Fitting a nanobody to a thioredoxin-like protein from Sharpea

How does a binder cover a surface where aromatic rings, charged side chains and exposed backbone lie side by side? Nonpolar groups gain from being buried, while polar groups need partners to replace the water they lose. That is the problem at this site, formed by loops and helices of a thioredoxin-like fold domain-containing protein from Sharpea.

Target sequence: MKKITWFYMNGCPYCRNGEKAFDEILKEHPEYKAIPISKVDERKEVAFANAHDYYYVPTLYLDEEKAYECSPQDHFDDIKQHFEEVLKKAFE

Starting nanobody: QLQLVESGGGLVQAGGSMRLSCAASRNIINYRMGWHRQAPGKQRELVAKIFLEYTYYADSVKGRFTISRDNTKNTVYLQMNSLKVEDTAVYYCAARDMDSVDAYWGQGTQVTVSS

Modelled complex:
Amino acid sequence: MKKITWFYMNGCPYCRNGEKAFDEILKEHPEYKAIPISKVDERKEVAFANAHDYYYVPTLYLDEEKAYECSPQDHFDDIKQHFEEVLKKAFE
Amino acid sequence: QLQLVESGGGLVQAGGSMRLSCAASRNIINYRMGWHRQAPGKQRELVAKIFLEYTYYADSVKGRFTISRDNTKNTVYLQMNSLKVEDTAVYYCAARDMDSVDAYWGQGTQVTVSS
Repeated sequence: MKKITWFYMNGCPYCRNGEKAFDEILKEHPEYKAIPISKVDERKEVAFANAHDYYYVPTLYLDEEKAYECSPQDHFDDIKQHFEEVLKKAFE
Repeated sequence: QLQLVESGGGLVQAGGSMRLSCAASRNIINYRMGWHRQAPGKQRELVAKIFLEYTYYADSVKGRFTISRDNTKNTVYLQMNSLKVEDTAVYYCAARDMDSVDAYWGQGTQVTVSS
């Protein structure tokens, strides 16, 4: 399985949608609990977060490659679809 | 609330240098400041970003471009050296508030690199 690194910021509505989407996906796919996920608060891990090629949160990496960066135009369904694609790739 | 005004763009020959400036209407210390660019027919891409002392550069500009900031002048700079024709784009200054979800963009400045 590949590792997911998940950049987020508390108080961000897109990040709240990411959390909701993740919870829903895990109910639908309980086997995804085995995926190693490192959640990174970009305001606490400032040096680590700033060294990565992203600007918006939530952003998901698969190992060392950016797999999804949220757009300001992304709605809940968009965020869930992208999270599910990344989780599927990580699990396979 | 935050206004960003880019300046310094124009025409330059390949191999030349140019410095872009982005003046902010207020203090920027708690903002992730960034330069993005959009070439004709391409999507906008992150070029460089700075927050506190931490900088990041896209692979295509590493070693040629330097982002810096002067917090006393509320200004961010992009020094562009060894310019290539492929650096031709509209360059946008951006600010992302690290205490909220707010993001702000300048109107952009054209950089054209001729061979």

Every structure and outcome here is computed, and none rests on a binding measurement. Residues are numbered sequentially along each chain, not by an antibody scheme. Each round edits the template, the best design so far, beginning with the starting nanobody.

1. Binder Gly34, in CDR1, only grazes target Tyr55. What happens when Gly34Arg places a long, charged side chain there? The variant is predicted to bind worse, and the template stays. No reliable model of the complex emerges, but arginine plausibly finds too little room beside the target's ring.

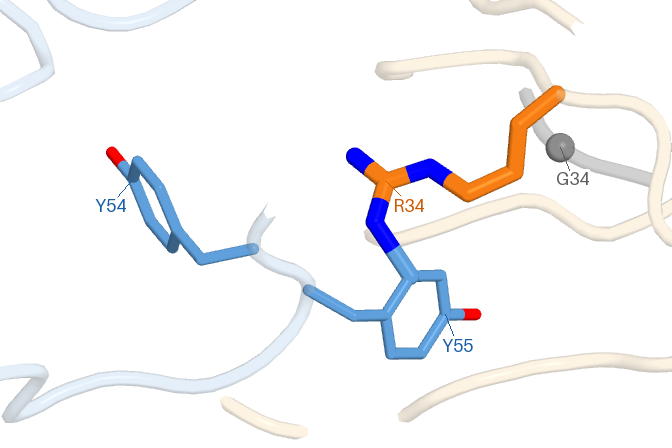
Gly34Arg near target Tyr54 and Tyr55, with the old residue in gray, the new one in orange and the target's residues in blue. Here and below, any dashes link polar atoms that lie close in one sampled model; the discussion ignores those that don't recur across predictions.

2. In CDR2, binder Tyr54 rests against target Val46, Ala47 and Asn50, and its backbone hydrogen-bonds to Asn50. What does removing its hydroxyl with Tyr54Phe do? The prediction is about level, so the template keeps tyrosine. Phenylalanine makes the same contacts, which suggests that the hydroxyl contributes little.

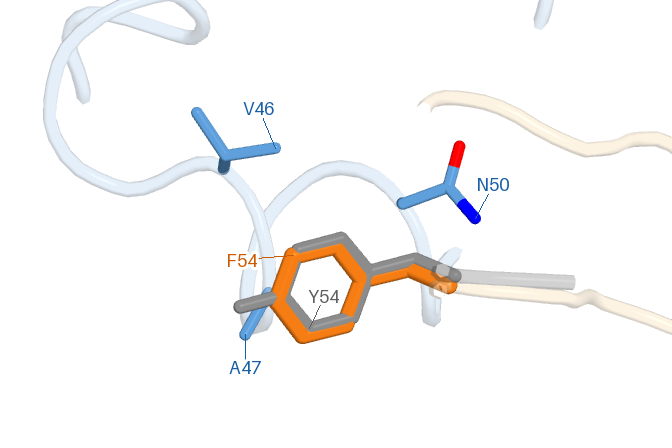
Binder Tyr54Phe beside target Val46, Ala47 and Asn50.

3. Binder Tyr56, also in CDR2, lies across target Ala51, His52 and Asp53. How does the design fare with Tyr56Ala? It comes out behind in the prediction, and the edit is dropped. Its contacts cannot be read with confidence, though a methyl group probably cannot cover the stretch that the ring spans.

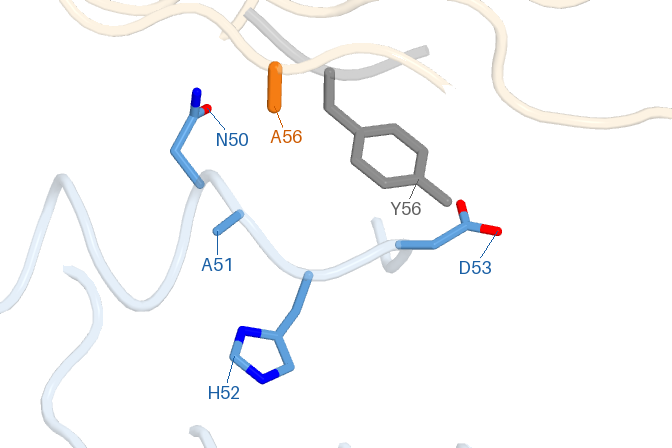
Binder Tyr56Ala with target Asn50, Ala51, His52 and Asp53.

4. Binder Arg32, in CDR1, forms a salt bridge with target Glu42, leans on target Tyr55 and hydrogen-bonds to that residue through both backbone and side chain. Where does Arg32Val leave the design? The calculation finds little difference, and arginine stays. Valine keeps the backbone bond and packing with Tyr55 but loses the side chain's polar contacts. Elsewhere, binder Met98, Val101 and Ala103 gain packing against target Arg43, Tyr14 and Tyr56, respectively. These gains may offset the loss, or the salt bridge may be worth little.

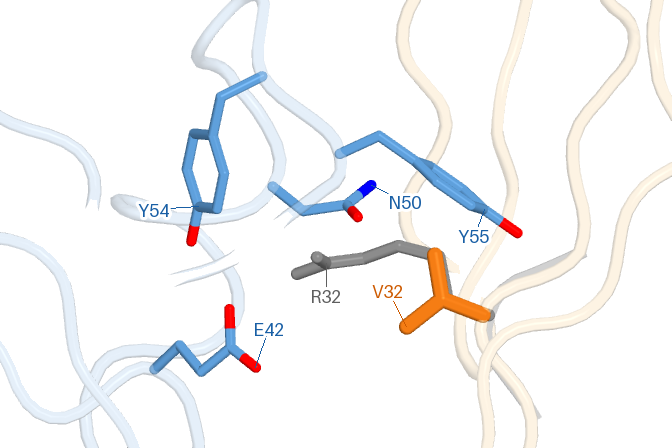
Arg32Val among target Glu42, Asn50, Tyr54 and Tyr55.

5. In CDR3, binder Met98 sits against target Glu42, and its backbone hydrogen-bonds to target Arg43. Does Met98Tyr shift the balance? Predicted binding hardly moves, so the template is unchanged. Tyrosine lies against Arg43 and bonds to its backbone, and binder Asp99 gains a salt bridge to the same arginine. However, position 98 leaves Glu42 and binder Arg32 stops packing against target Tyr55, so the exchange may be roughly even.

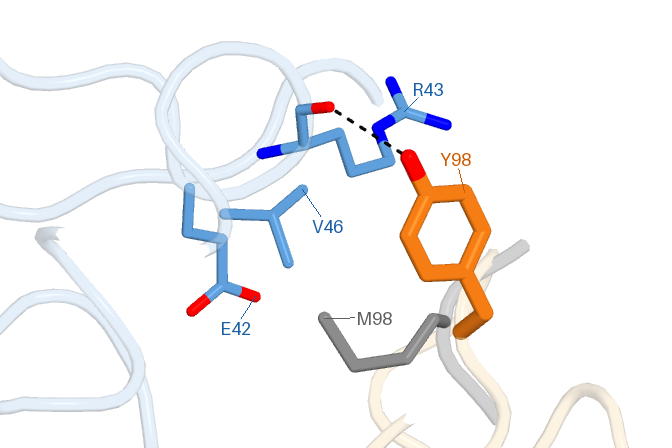
Met98Tyr beside target Glu42, Arg43 and Val46.

6. Binder Tyr54 still covers target Val46, Ala47 and Asn50. What follows from Tyr54His, with its smaller, more polar ring? The designs roughly tie in the prediction, and tyrosine remains. Histidine preserves the packing and the backbone bond, while binder Arg32 adds a hydrogen bond to target Asn50. Several kinds of flat ring seem to serve here.

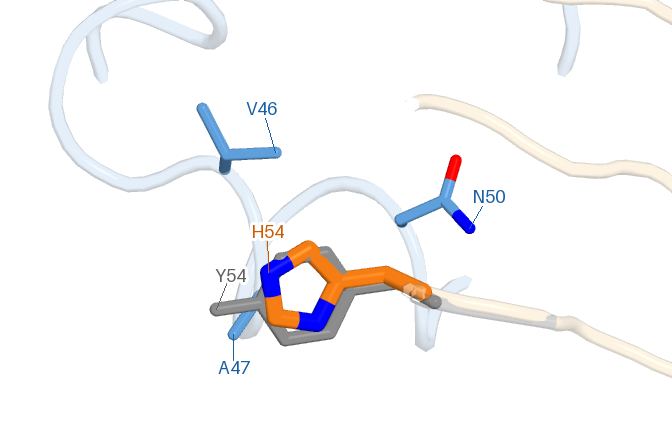
Binder Tyr54His beside target Val46, Ala47 and Asn50.

7. Binder Arg96, in CDR3, pairs with the charge of target Glu42 and holds target Tyr55 through packing and hydrogen bonds. What is the effect of Arg96His? The calculation disfavors it, and it is set aside. The binding arrangement is uncertain, but a shorter, mostly neutral histidine is unlikely to reach both the glutamate and the tyrosine's backbone.

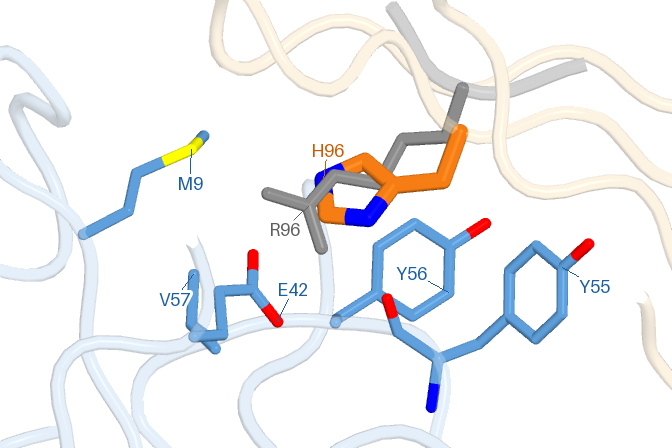
Arg96His with target Met9, Glu42, Tyr55, Tyr56 and Val57.

8. Further along CDR3, binder Val101 presses against target Cys12 and Pro13. What if Val101Gly removes the side chain? This variant is predicted to bind better and becomes the template. Glycine gives up that packing and only brushes target Met9, so the contacts do not explain the gain. Relief of crowding or a freer backbone may be responsible.

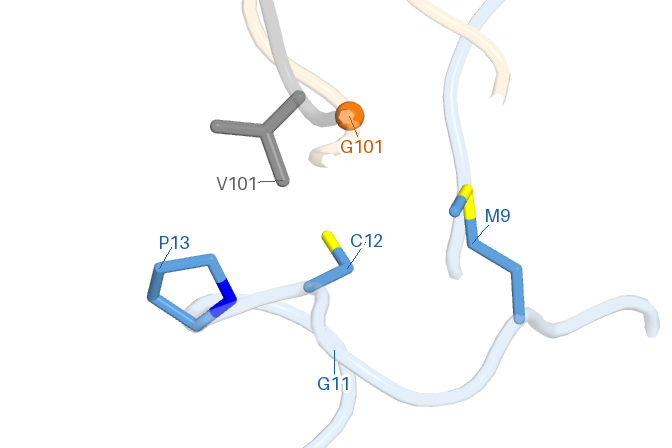
Val101Gly near target Met9, Gly11, Cys12 and Pro13.

9. Next door, binder Ser100 lightly touches target Met9, Gly11, Cys12 and Pro13. Does the extra methyl of Ser100Thr matter? The prediction is essentially unchanged, and serine stays. Threonine makes the same faint contacts, so its methyl apparently finds little to engage.

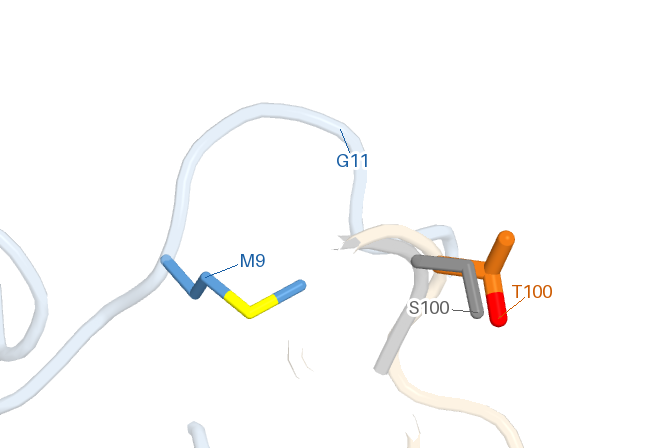
Ser100Thr near target Met9 and Gly11.

10. Binder Met98 lies against target Glu42 and bonds through its backbone to target Arg43. How does Met98Phe compare? It comes out far behind in the prediction and is discarded, with no dependable structure to inspect. Since tyrosine is tolerated in round 5, ring size alone is a poor explanation. The missing hydroxyl may matter on this polar patch, although the template now also carries Gly101, which could change what the loop accepts.

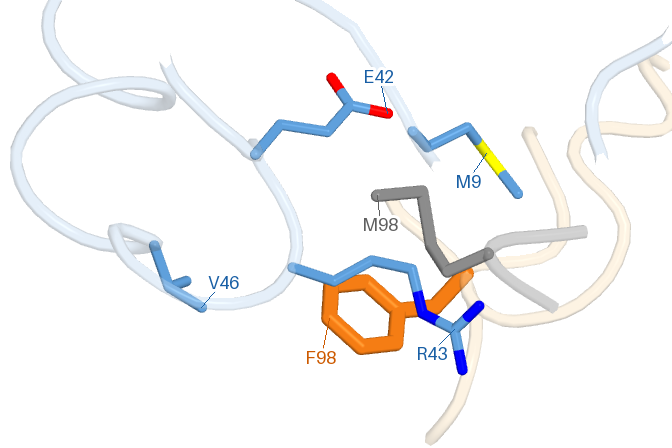
Met98Phe with target Met9, Glu42, Arg43 and Val46.

11. Binder Lys49, in CDR2, contacts target Asn50 and Tyr55 and hydrogen-bonds to the backbone of target His52 and Tyr54. What does reversing its charge with Lys49Glu do? The variant is predicted to bind far worse, so lysine stays. The complex cannot be modelled with confidence, but chemistry offers a likely reason: lysine donates hydrogen bonds to carbonyl oxygens, whereas a charged glutamate cannot and would repel them.

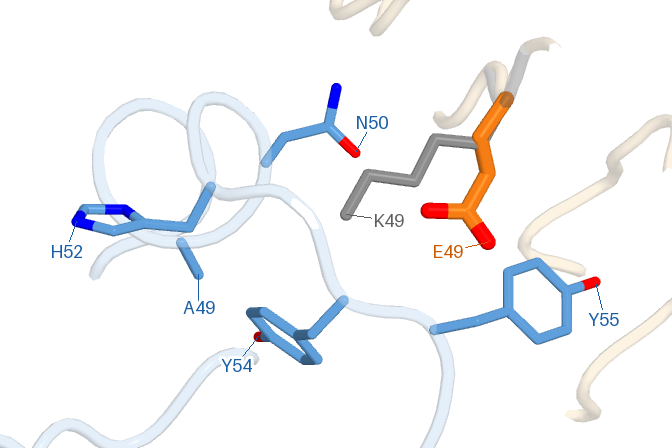
Lys49Glu, laid onto the template's pose, with target Ala49, Asn50, His52, Tyr54 and Tyr55.

12. Binder Gly101 makes only glancing contact with target Met9. How does a hydrophobic side chain fare there in Gly101Leu? It is strongly disfavored by the calculation, and the template keeps glycine. No trustworthy placement is found. With valine and leucine both trailing glycine, this part of CDR3 probably needs either space or flexibility.

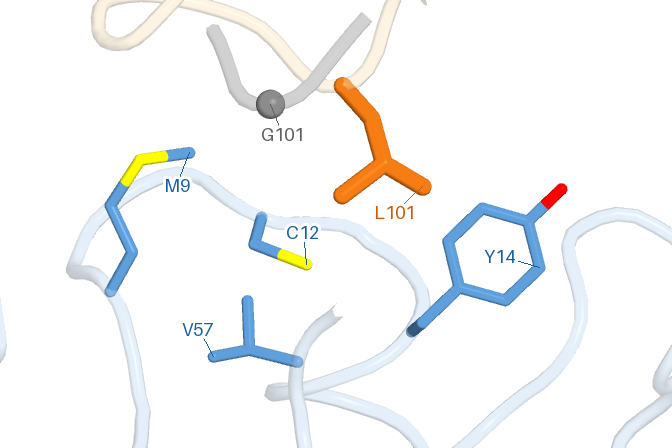
Gly101Leu near target Met9, Cys12, Tyr14 and Val57.

13. Binder Arg32 still bridges to target Glu42 while packing and bonding with target Tyr55. What comes of Arg32Leu? It comes out far ahead in the prediction and is carried forward in the template. Leucine retains the backbone bond and packing with Tyr55, without the salt bridge. Binder Leu46 gains contact with target Tyr54, and binder Lys49 stops packing against Tyr55. Leucine may fit the ring well while avoiding the cost of partly burying a charge.

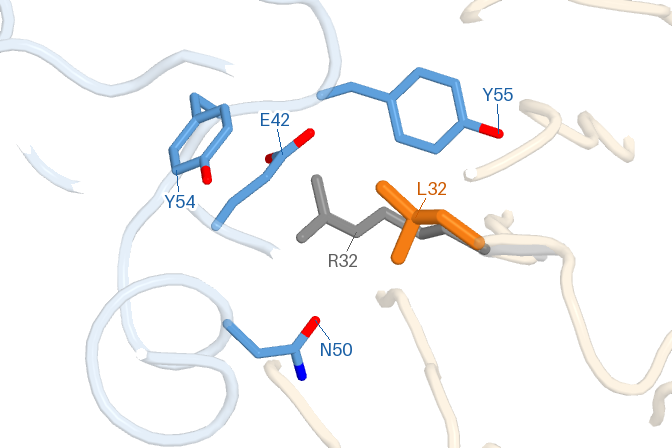
Arg32Leu among target Glu42, Asn50, Tyr54 and Tyr55.

14. Binder Leu32 now rests on target Tyr55 and bonds to it through the backbone. What changes with Leu32Val, one carbon shorter? Predicted binding is far worse, and leucine stays. Valine keeps the bond but loses the packing, and binder Leu46 parts from target Tyr54, although binder Met98 gains packing with target Arg43. Reach seems to matter. This agrees with round 4, where valine merely matches the arginine that leucine far surpasses.

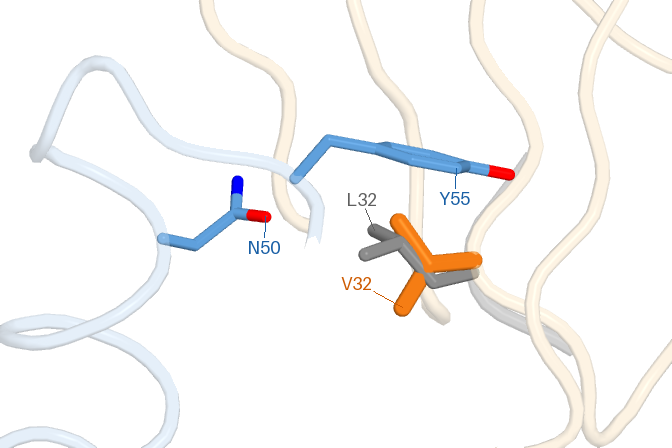
Leu32Val beside target Asn50 and Tyr55.

15. Binder Thr55, in CDR2, just skims target Asn50. What happens when Thr55Pro constrains its backbone? The edit is favored by the calculation and joins the template. Proline itself touches Asn50 no more than threonine does. Binder Leu52 and Met98 gain packing with target Val46 and Arg43, respectively, while binder Leu46 loses it with target Tyr54 and binder Tyr54 with target Asn50. The benefit is probably indirect, arising from the shape or stiffness of the loop.

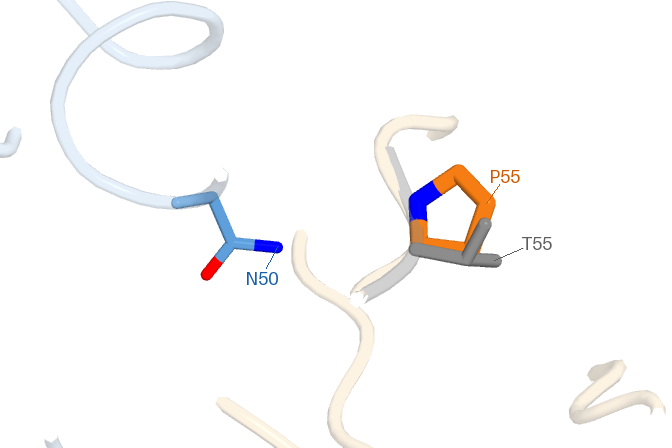
Thr55Pro beside target Asn50.

16. Binder Leu32 keeps its packing and backbone bond with target Tyr55. What does the broad aromatic ring of Leu32Trp bring? The variant falls far behind in the prediction, and leucine is retained. Its contacts are unresolved, but tryptophan is probably too bulky for the space that leucine fills.

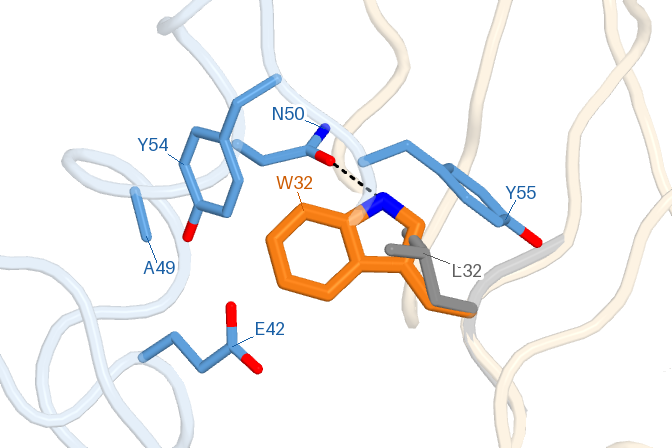
Leu32Trp with target Glu42, Ala49, Asn50, Tyr54 and Tyr55.

The best design overall carries Arg32Leu, Thr55Pro and Val101Gly, and is predicted to bind far better than the starting nanobody.

Final sequence: QLQLVESGGGLVQAGGSMRLSCAASRNIINYLMGWHRQAPGKQRELVAKIFLEYPYYADSVKGRFTISRDNTKNTVYLQMNSLKVEDTAVYYCAARDMDSGDAYWGQGTQVTVSS

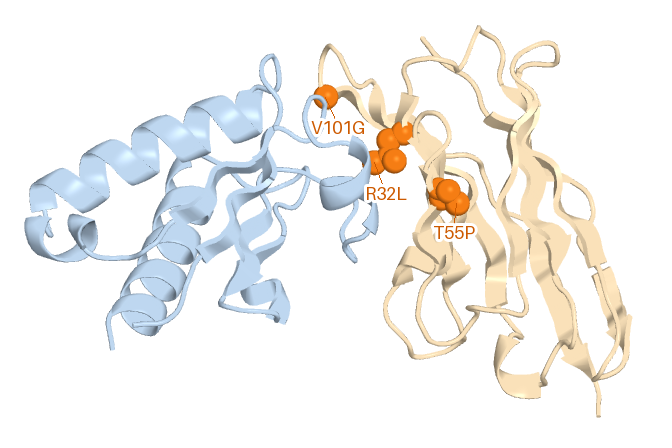
The whole final complex, with the target in pale blue, the binder in pale orange and the side chains that differ from the start as orange spheres.

What, then, does this target want? The confidently modelled final interface centers on target Tyr55, which is surrounded by binder Leu32, His36, Ala94 and Arg96 and secured by backbone hydrogen bonds. Around it, binder Phe51, Leu52 and Tyr54 cover target Val46, binder Met98 and Asp99 engage target Arg43, and binder Ala103 and Trp105 meet target Tyr56.

On the binder, the predictions favor a medium-sized aliphatic side chain at 32, with leucine well ahead of valine, arginine and tryptophan. They favor long, positive hydrogen-bond donors at 49 and 96, facing target backbone and, for 96, target Glu42. They also favor tyrosine over alanine at 56, proline at 55 and glycine at 101. There is latitude among the rings tried at 54 and between serine and threonine at 100. The changes they argue against include arginine at 34, a negative charge at 49, histidine at 96, phenylalanine at 98 and branched hydrophobic side chains at 101.